An arginine on a helix of the target, a bacterial GIY-YIG catalytic domain-containing protein, marks the site of this design. It offers a positive charge at its tip and a long stalk for nonpolar side chains to lie against. The binder is a helical miniprotein of 83 residues.

Target sequence: MKVIYKITYPNGKIYIGSDRTDSRLTYFGSPSKELLDRDFDRAELQDFTIRKQILWQSETATTGEVLRRENELIVEHGANDPDRGYNQRPLYRQSTTPTPMP

Starting binder: GLKELEELEKDESPGMAYYKYEYGKVRLKQVKDSASKKIKKKIDKVLAESEKEMGQAESMKELDEIMNKYFKQMIKILREYNQ

This is the structural model for those sequences.
Amino acid sequence: MKVIYKITYPNGKIYIGSDRTDSRLTYFGSPSKELLDRDFDRAELQDFTIRKQILWQSETATTGEVLRRENELIVEHGANDPDRGYNQRPLYRQSTTPTPMP
Amino acid sequence: GLKELEELEKDESPGMAYYKYEYGKVRLKQVKDSASKKIKKKIDKVLAESEKEMGQAESMKELDEIMNKYFKQMIKILREYNQ
């Protein structure tokens, strides 16, 4: 089972990642450590709750299909905008729209 | 249009591959109905081949490489269309 998940942090910011091999309760991806360290201090970490939700899952998708879907969901949710999330890729550029223009 | 895609091409950052490919795909689809039969065939081929290769990618690095490769092909088609 391959999944794409969303983590919601206490401040409402998000991270979107995929788990292509095995779903585990302890896997939370590779969000931006720099942005997380800026947003949460030591006191906040003493009682820290996150929500993990499955956004999409498939038993048959290829690795390439999962990775492509992950990129789409990151951009769709704005998870790569540093004001809204902790994803580091695709790169966010404030002067361009998060989605391709027609 | 094409000028915006050429500006995107200048940014060699790996994280830009997704935007390059998706924008190029949208532009190809927008011009397809008014394109010559020759260019329509080139558009169909690039879109079909890129979808197949991306579905076979085994890593994000490989996916980015495929997206950049087909983005370059899309720009060439759009230049031909504008001539």
């Amino acid at each position: 089972m391959k999944v794409i998940y969303k983590i919601t942090y206490p401040n409402g910011k998000i991270y979107i990642g995929s788990d292509r091999t095995d779903s585990r309760l302890t896997y939370f991806g590779s969000p931006s450590k720099e942005l997380l360290d800026r947003d949460f201090d030591r006191a906040e970490l003493q009682d820290f709750t996150i929500r993990k939700q499955i956004l999409w899952q498939s038993e048959t998708a290829t690795t390439g299909e999962v990775l492509r879907r992950e990129n789409e969901l990151i951009v769709e949710h704005g998870a790569n905008d540093p004001d809204r999330g902790y994803n580091q890729r695709p790169l966010y550029r404030q002067s361009t729209t998060p989605t391709p223009m027609p | 249009g094409l000028k915006e895609l050429e500006e995107l091409e200048k940014d060699e950052s790996p994280g830009m591959a997704y935007y390059k490919y998706e924008y190029g795909k949208v532009r190809l689809k927008q011009v397809k109905d008014s394109a010559s039969k020759k260019i329509k065939k080139k558009i169909d081929k690039v879109l079909a081949e890129s979808e197949k290769e991306m579905g076979q990618a085994e890593s994000m690095k490989e996916l980015d490489e495929i997206m950049n490769k087909y983005f370059k092909q899309m720009i060439k088609i759009l230049r031909e269309y504008n001539q």

All structures and binding effects here are computed predictions, and none has been measured in a laboratory.

The arginine is target R68, flanked at the start by binder E51, M54 and L63. Binder helix 2 runs across target V75, P90 and L91. Each step mutates the template, the best binder so far, and only an improvement replaces it.

## Step 1: Y18W, E58Q

Y18W in helix 2, with E58Q in the loop after helix 3, is expected to reduce affinity. Y18 rests against target N71, E72, V75 and P90, and the larger tryptophan loses E72, perhaps through a poorer fit. Q58 only grazes target R20 and T63. Neither mutation is kept.

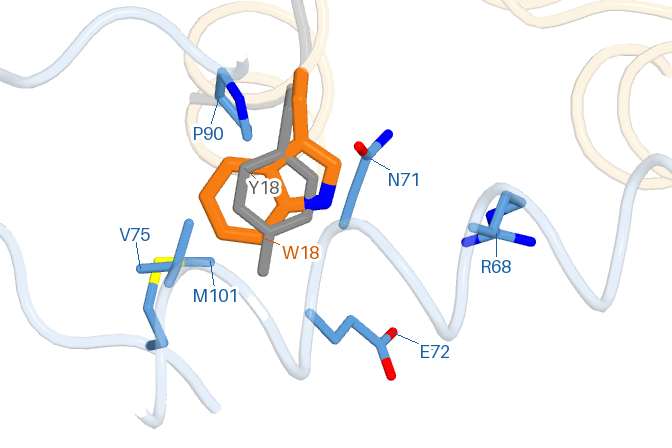
Y18W near target N71, E72, V75 and P90, with the old side chain gray, the new one orange and target residues blue. Only one of the repeated predictions is pictured each time, with dashes for its possible hydrogen bonds; only those that persist from model to model count as bonds in the text.

## Step 2: Q30N, E51A

Together, Q30N in helix 2 and E51A in helix 3 are predicted to be very harmful, and no reliable binding mode emerges. Q30 merely brushes target P102, whereas E51 forms a salt bridge with target R68. Losing that charge pair is the likelier cause.

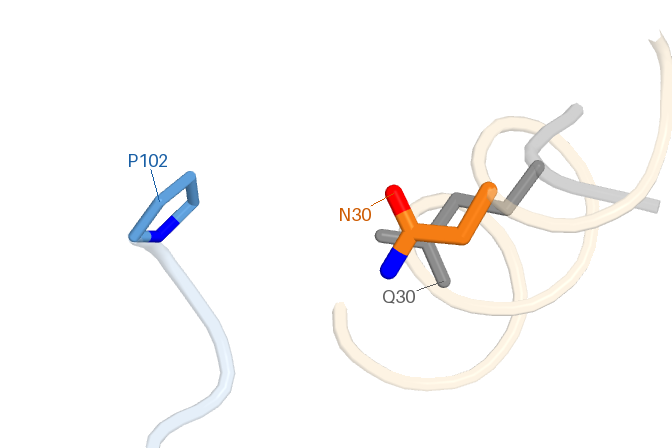
Q30N beside target P102.

## Step 3: Y18T, E58T

Y18T and E58T are expected to reduce affinity sharply, leaving the binder's placement uncertain. Threonine is short and branched, and probably cannot span the target surface from N71 to P90 as the ring does. Binder E58 has only a glancing contact with target T63 to lose.

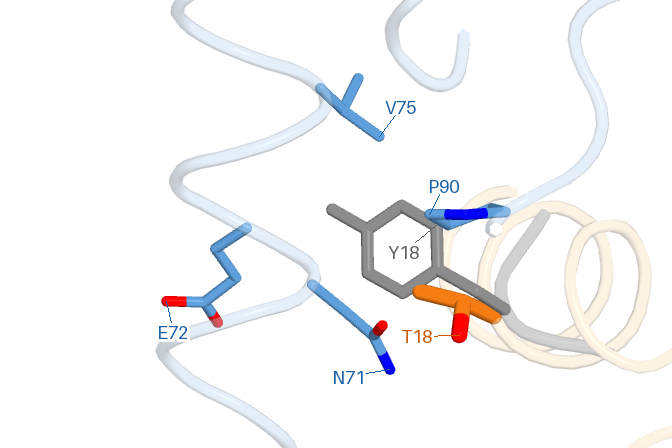
Y18T laid onto the template's pose, with target N71, E72, V75 and P90.

## Step 4: P14A, E22S

The helix 2 pair P14A and E22S is predicted to be harmful. Position 14 skims target R89 with either residue. Serine removes the like-charge pairing of binder E22 with target E72 and touches target P102. Both changes look favorable, so the contacts do not explain the loss. The template stands.

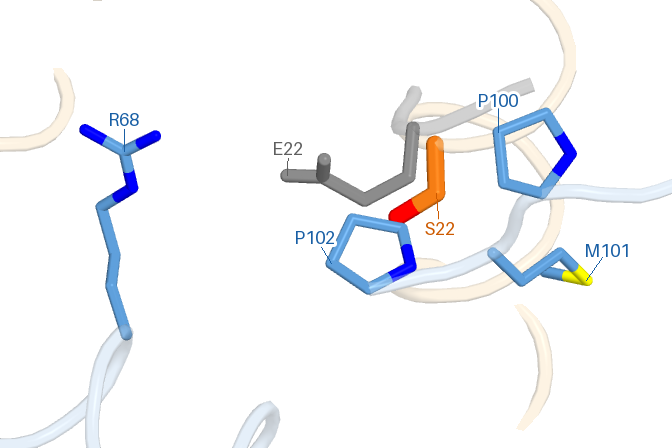
E22S among target R68, P100, M101 and P102.

## Step 5: P14I, E58F

With P14I and E58F, affinity is expected to fall steeply, and the complex cannot be modelled reliably. The original residues lie at the rim, lightly touching target R89 and T63 respectively. Such slight contacts explain little, though bulky nonpolar groups may suit these edges poorly.

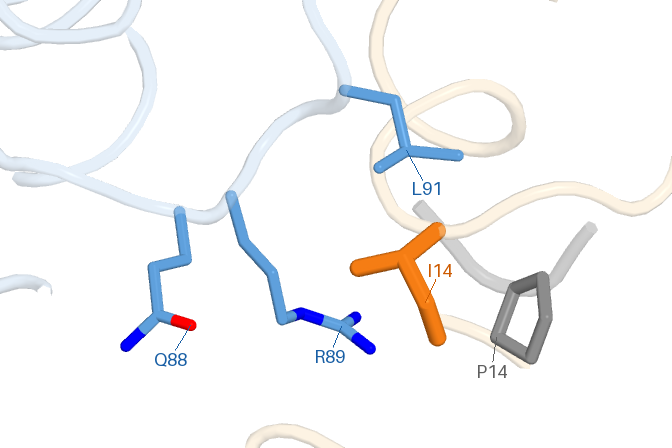
P14I superimposed on the template's pose, near target Q88, R89 and L91.

## Step 6: E22R, E58S

Combining E22R with E58S is predicted to be strongly harmful. Arginine could in principle pair with target E72, but it also brings positive charge toward target R68. No dependable pose shows which happens, and the effect of shortening binder E58 cannot be separated.

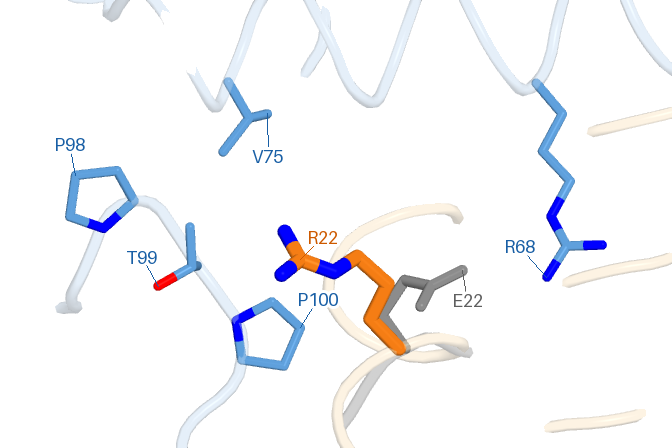
E22R laid onto the template's pose, with target R68, V75 and P100.

## Step 7: Y18Q, M54T, A57H, D64W

Y18Q, M54T in helix 3, A57H in the following loop and D64W in helix 4 are expected to reduce affinity greatly. They remove the ring over target V75, shorten a side chain lying along target R68, and give up the salt bridge to target R89. Histidine also adds bulk where the binder backbone hydrogen-bonds to target G64. Any of these could explain why no clear pose remains.

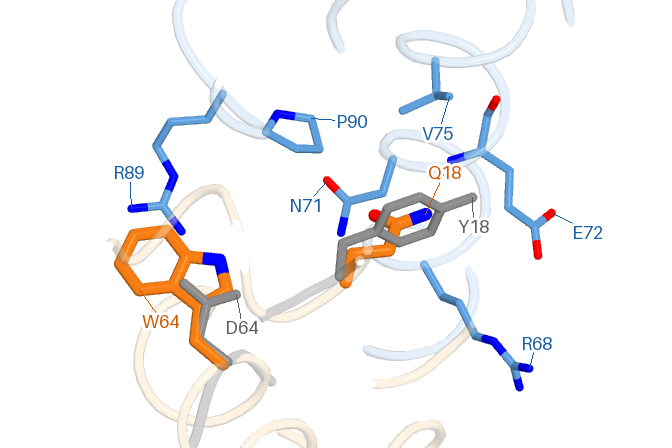
Y18Q and D64W placed on the template's pose, near target N71, V75, R89 and P90.

## Step 8: P14V, Q30L, M54N, L63Y

The set P14V, Q30L, M54N and L63Y is predicted to be very harmful, with no convincing complex. Binder M54 and helix 4's L63 both press against target R68, and L63 also meets target L67. A polar amide and a large ring may spoil this nonpolar fit. The other two positions are peripheral.

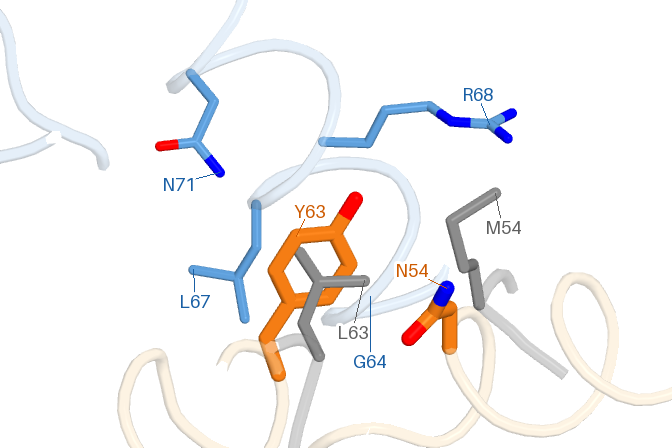
L63Y and M54N around target G64, L67, R68 and N71.

## Step 9: Y18F, Y21A

Y18F and Y21A, both in helix 2, are expected to reduce affinity. Phenylalanine keeps the tyrosine's packing partners, but A21 loses a light touch on target R68, and binder M16 slips off target L91. Either the missing hydroxyl or the missing ring could be responsible. Both tyrosines stay.

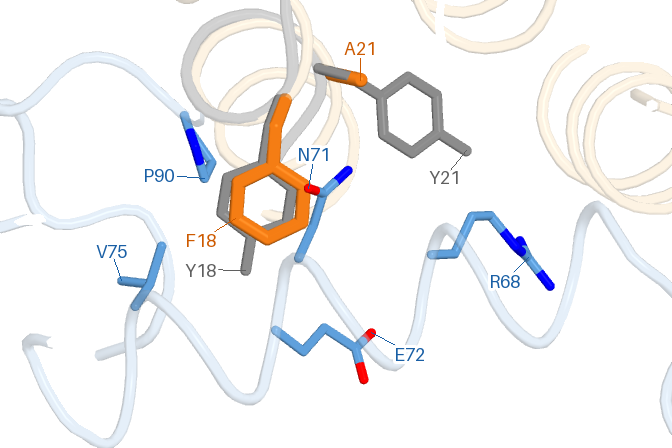
Y18F and Y21A with target R68, N71, E72, V75 and P90.

## Step 10: A57E, D64Y

For A57E with D64Y, a large reduction in affinity is expected, and the binder finds no settled position. Tyrosine cannot replace the charge pairing of binder D64 with target R89. Glutamate may also crowd the backbone contact with target G64.

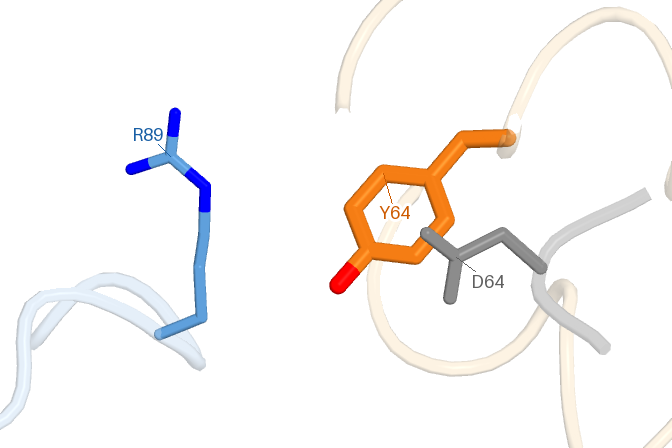
D64Y beside target R89.

## Step 11: Y19F, Y23W

Y19F and Y23W, a turn apart in helix 2, are expected to enhance affinity. F19 gives up the hydrogen bond to target N80, holds on to V75 and P90, and adds M101. Where Y23 only grazed target M101, tryptophan lies against both P100 and M101. Broader nonpolar coverage of the target's proline-rich tail plausibly accounts for the gain. This variant becomes the template.

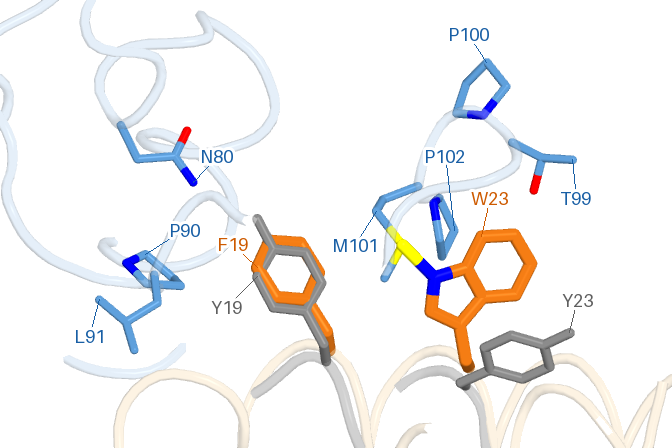
Y19F and Y23W with target N80, P90, P100 and M101.

## Step 12: F19I, V26I, A57I, M60L

Introducing F19I, V26I, A57I and M60L is predicted to be severely harmful, and the pose becomes unreliable. All remain nonpolar, so shape is the likely problem. Isoleucine replaces the flat ring over target V75 and P90, and adds bulk near target P102 and G64. In helix 4, leucine may not match methionine's reach across target L67, N71 and R89.

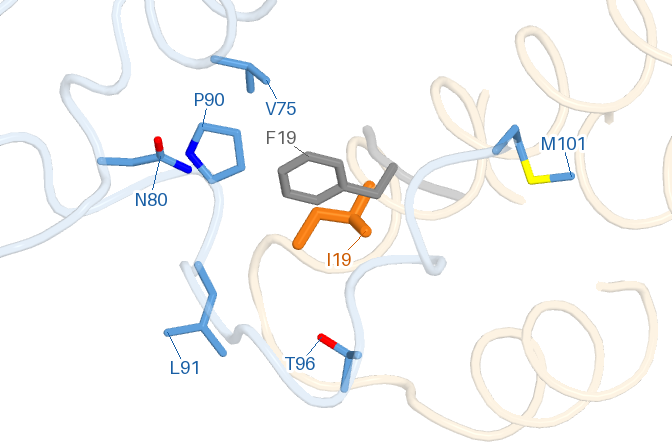
F19I near target V75, P90, L91 and M101.

## Step 13: S13H, E51T, E58L, L63V

S13H, E51T, E58L and L63V are expected to reduce affinity drastically, with no trustworthy pose. Binder loop residues S13 and E58 make only marginal contacts. The other mutations remove the acid paired with target R68 and shorten the leucine beside it, again suggesting that this arginine's surroundings matter.

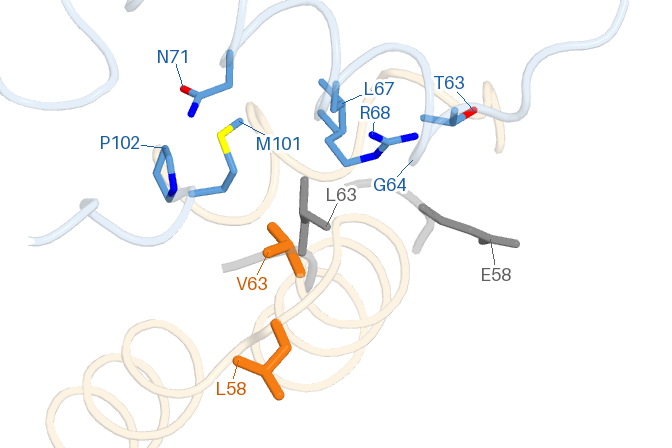
L63V and E58L with target T63, G64, L67 and R68.

## Step 14: E4G, L8F

In helix 1, E4G and L8F are predicted to be harmful. Their faint contacts shift along the target tail, from P98 to T99 and from T96 to P98 respectively. Binder F19 gains target R93, while binder V26 loses target P102. Glycine may also loosen the helix. The template is unchanged.

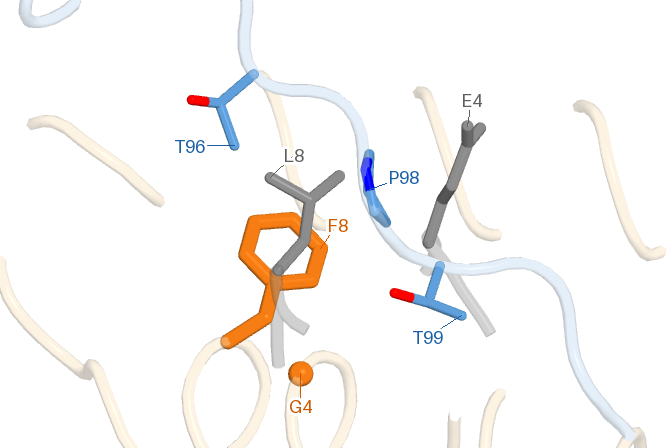
L8F and E4G beside target T96, P98 and T99.

## Step 15: E4D, E51F, E58Y, M60N

A steep loss of affinity is expected from E4D, E51F, E58Y and M60N, which yield no credible complex. The salt bridge to target R68 is again impossible, and asparagine offers target L67 less nonpolar surface than methionine. Positions 4 and 58 have little contact to forfeit.

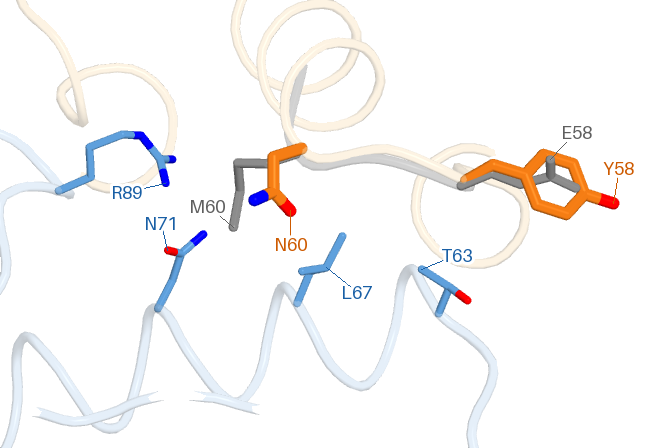
M60N and E58Y laid onto the template's pose, with target T63, L67, N71 and R89.

## Step 16: L8K, G15I, W23L, M60T

L8K, G15I, W23L and M60T are predicted to be highly harmful, leaving the docking unresolved. G15, early in helix 2, hydrogen-bonds backbone to backbone with target L91, a close approach that isoleucine could obstruct. The smaller L23 and T60 probably cover less of target M101 and L67, while position 8 is marginal.

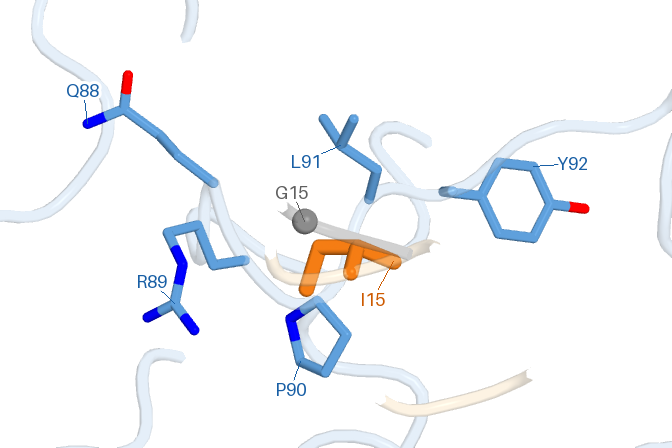
G15I superimposed on the template's pose, near target R89, P90, L91 and Y92.

## Step 17: F19Y, R27Y, G55A, M60R

F19Y, R27Y, G55A and M60R are together predicted to be helpful. The restored Y19 regains its hydrogen bond to target N80 and touches P100 in place of M101. At the end of helix 3, A55 keeps the backbone hydrogen bond to target T62 and adds packing against E65.

R60 gives up target N71 and R89, but stays against L67 and forms a salt bridge with E70. Its long stalk and charged tip seem suited to these neighboring nonpolar and acidic residues. Position 27, in helix 2, has no steady contact before or after. No single mutation can be credited, and all four enter the template.

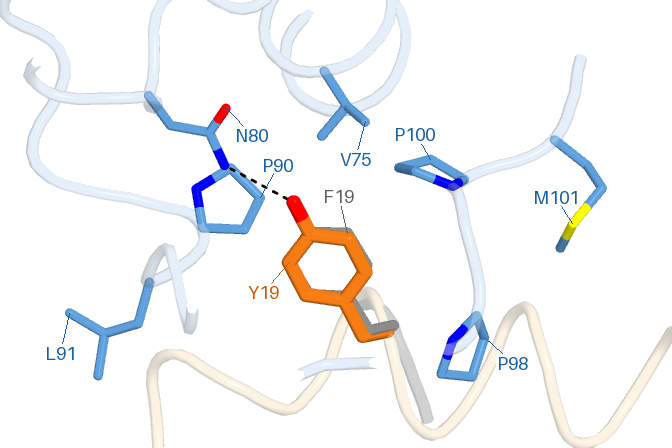
F19Y with target V75, N80, P90 and P100.

## Step 18: E4L, A57R

E4L with A57R is expected to reduce affinity substantially, and no reliable pose results. Binder E4 has no lasting target contact in this template, so suspicion falls on arginine crowding the approach to target G64. Every larger residue tried at 57 fares badly, though always alongside other mutations. Both changes are dropped.

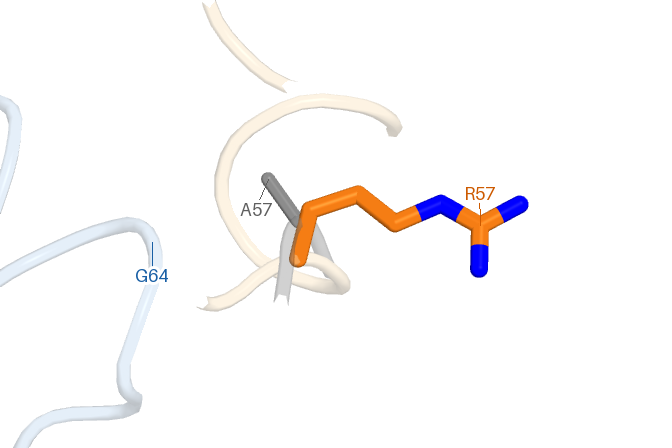
A57R laid onto the template's pose, beside target G64.

## What the target wants

The best design comes from step 17 and differs from the start by Y23W, R27Y, G55A and M60R. It is predicted to bind far better than the starting binder, with a confidently modelled interface.

Final binder: GLKELEELEKDESPGMAYYKYEWGKVYLKQVKDSASKKIKKKIDKVLAESEKEMAQAESRKELDEIMNKYFKQMIKILREYNQ

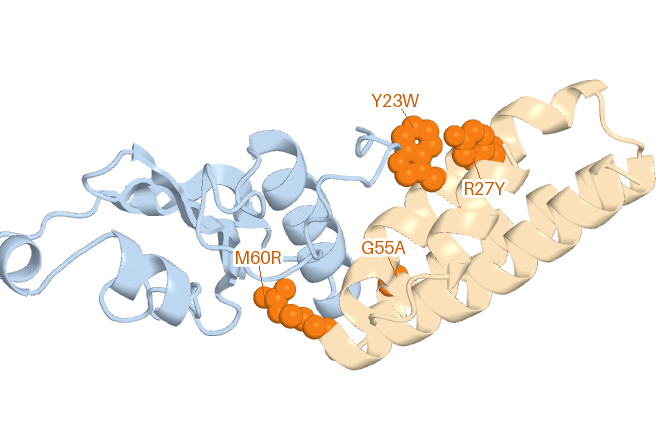
The final complex, with the target pale blue, the binder pale orange and side chains that differ from the start as orange spheres.

Around target R68, the predictions favor an acid at binder position 51 and the nonpolar M54 and L63. Binder D64 and D11 pair with target R89 and R93, while R60 lies against target L67 and pairs with E70.

Along binder helix 2, they favor aromatic rings: Y18 over target N71, E72, V75 and P90, tyrosine or phenylalanine at 19, and W23 against the tail at T99 and M101. Binder M16 and V26 extend this nonpolar face. Small residues appear to suit binder positions 15, 55 and 57, whose backbones bond to target L91, T62 and G64.

The predictions argue against removing the acids at binder 51 and 64, adding bulk at 15 or 57, or replacing the rings at 18 and 19 with nonaromatic side chains. Even relieving the apparent repulsion at binder E22 brings no predicted gain in the pairs tried. Because every step combines mutations, these preferences for individual positions remain inferences.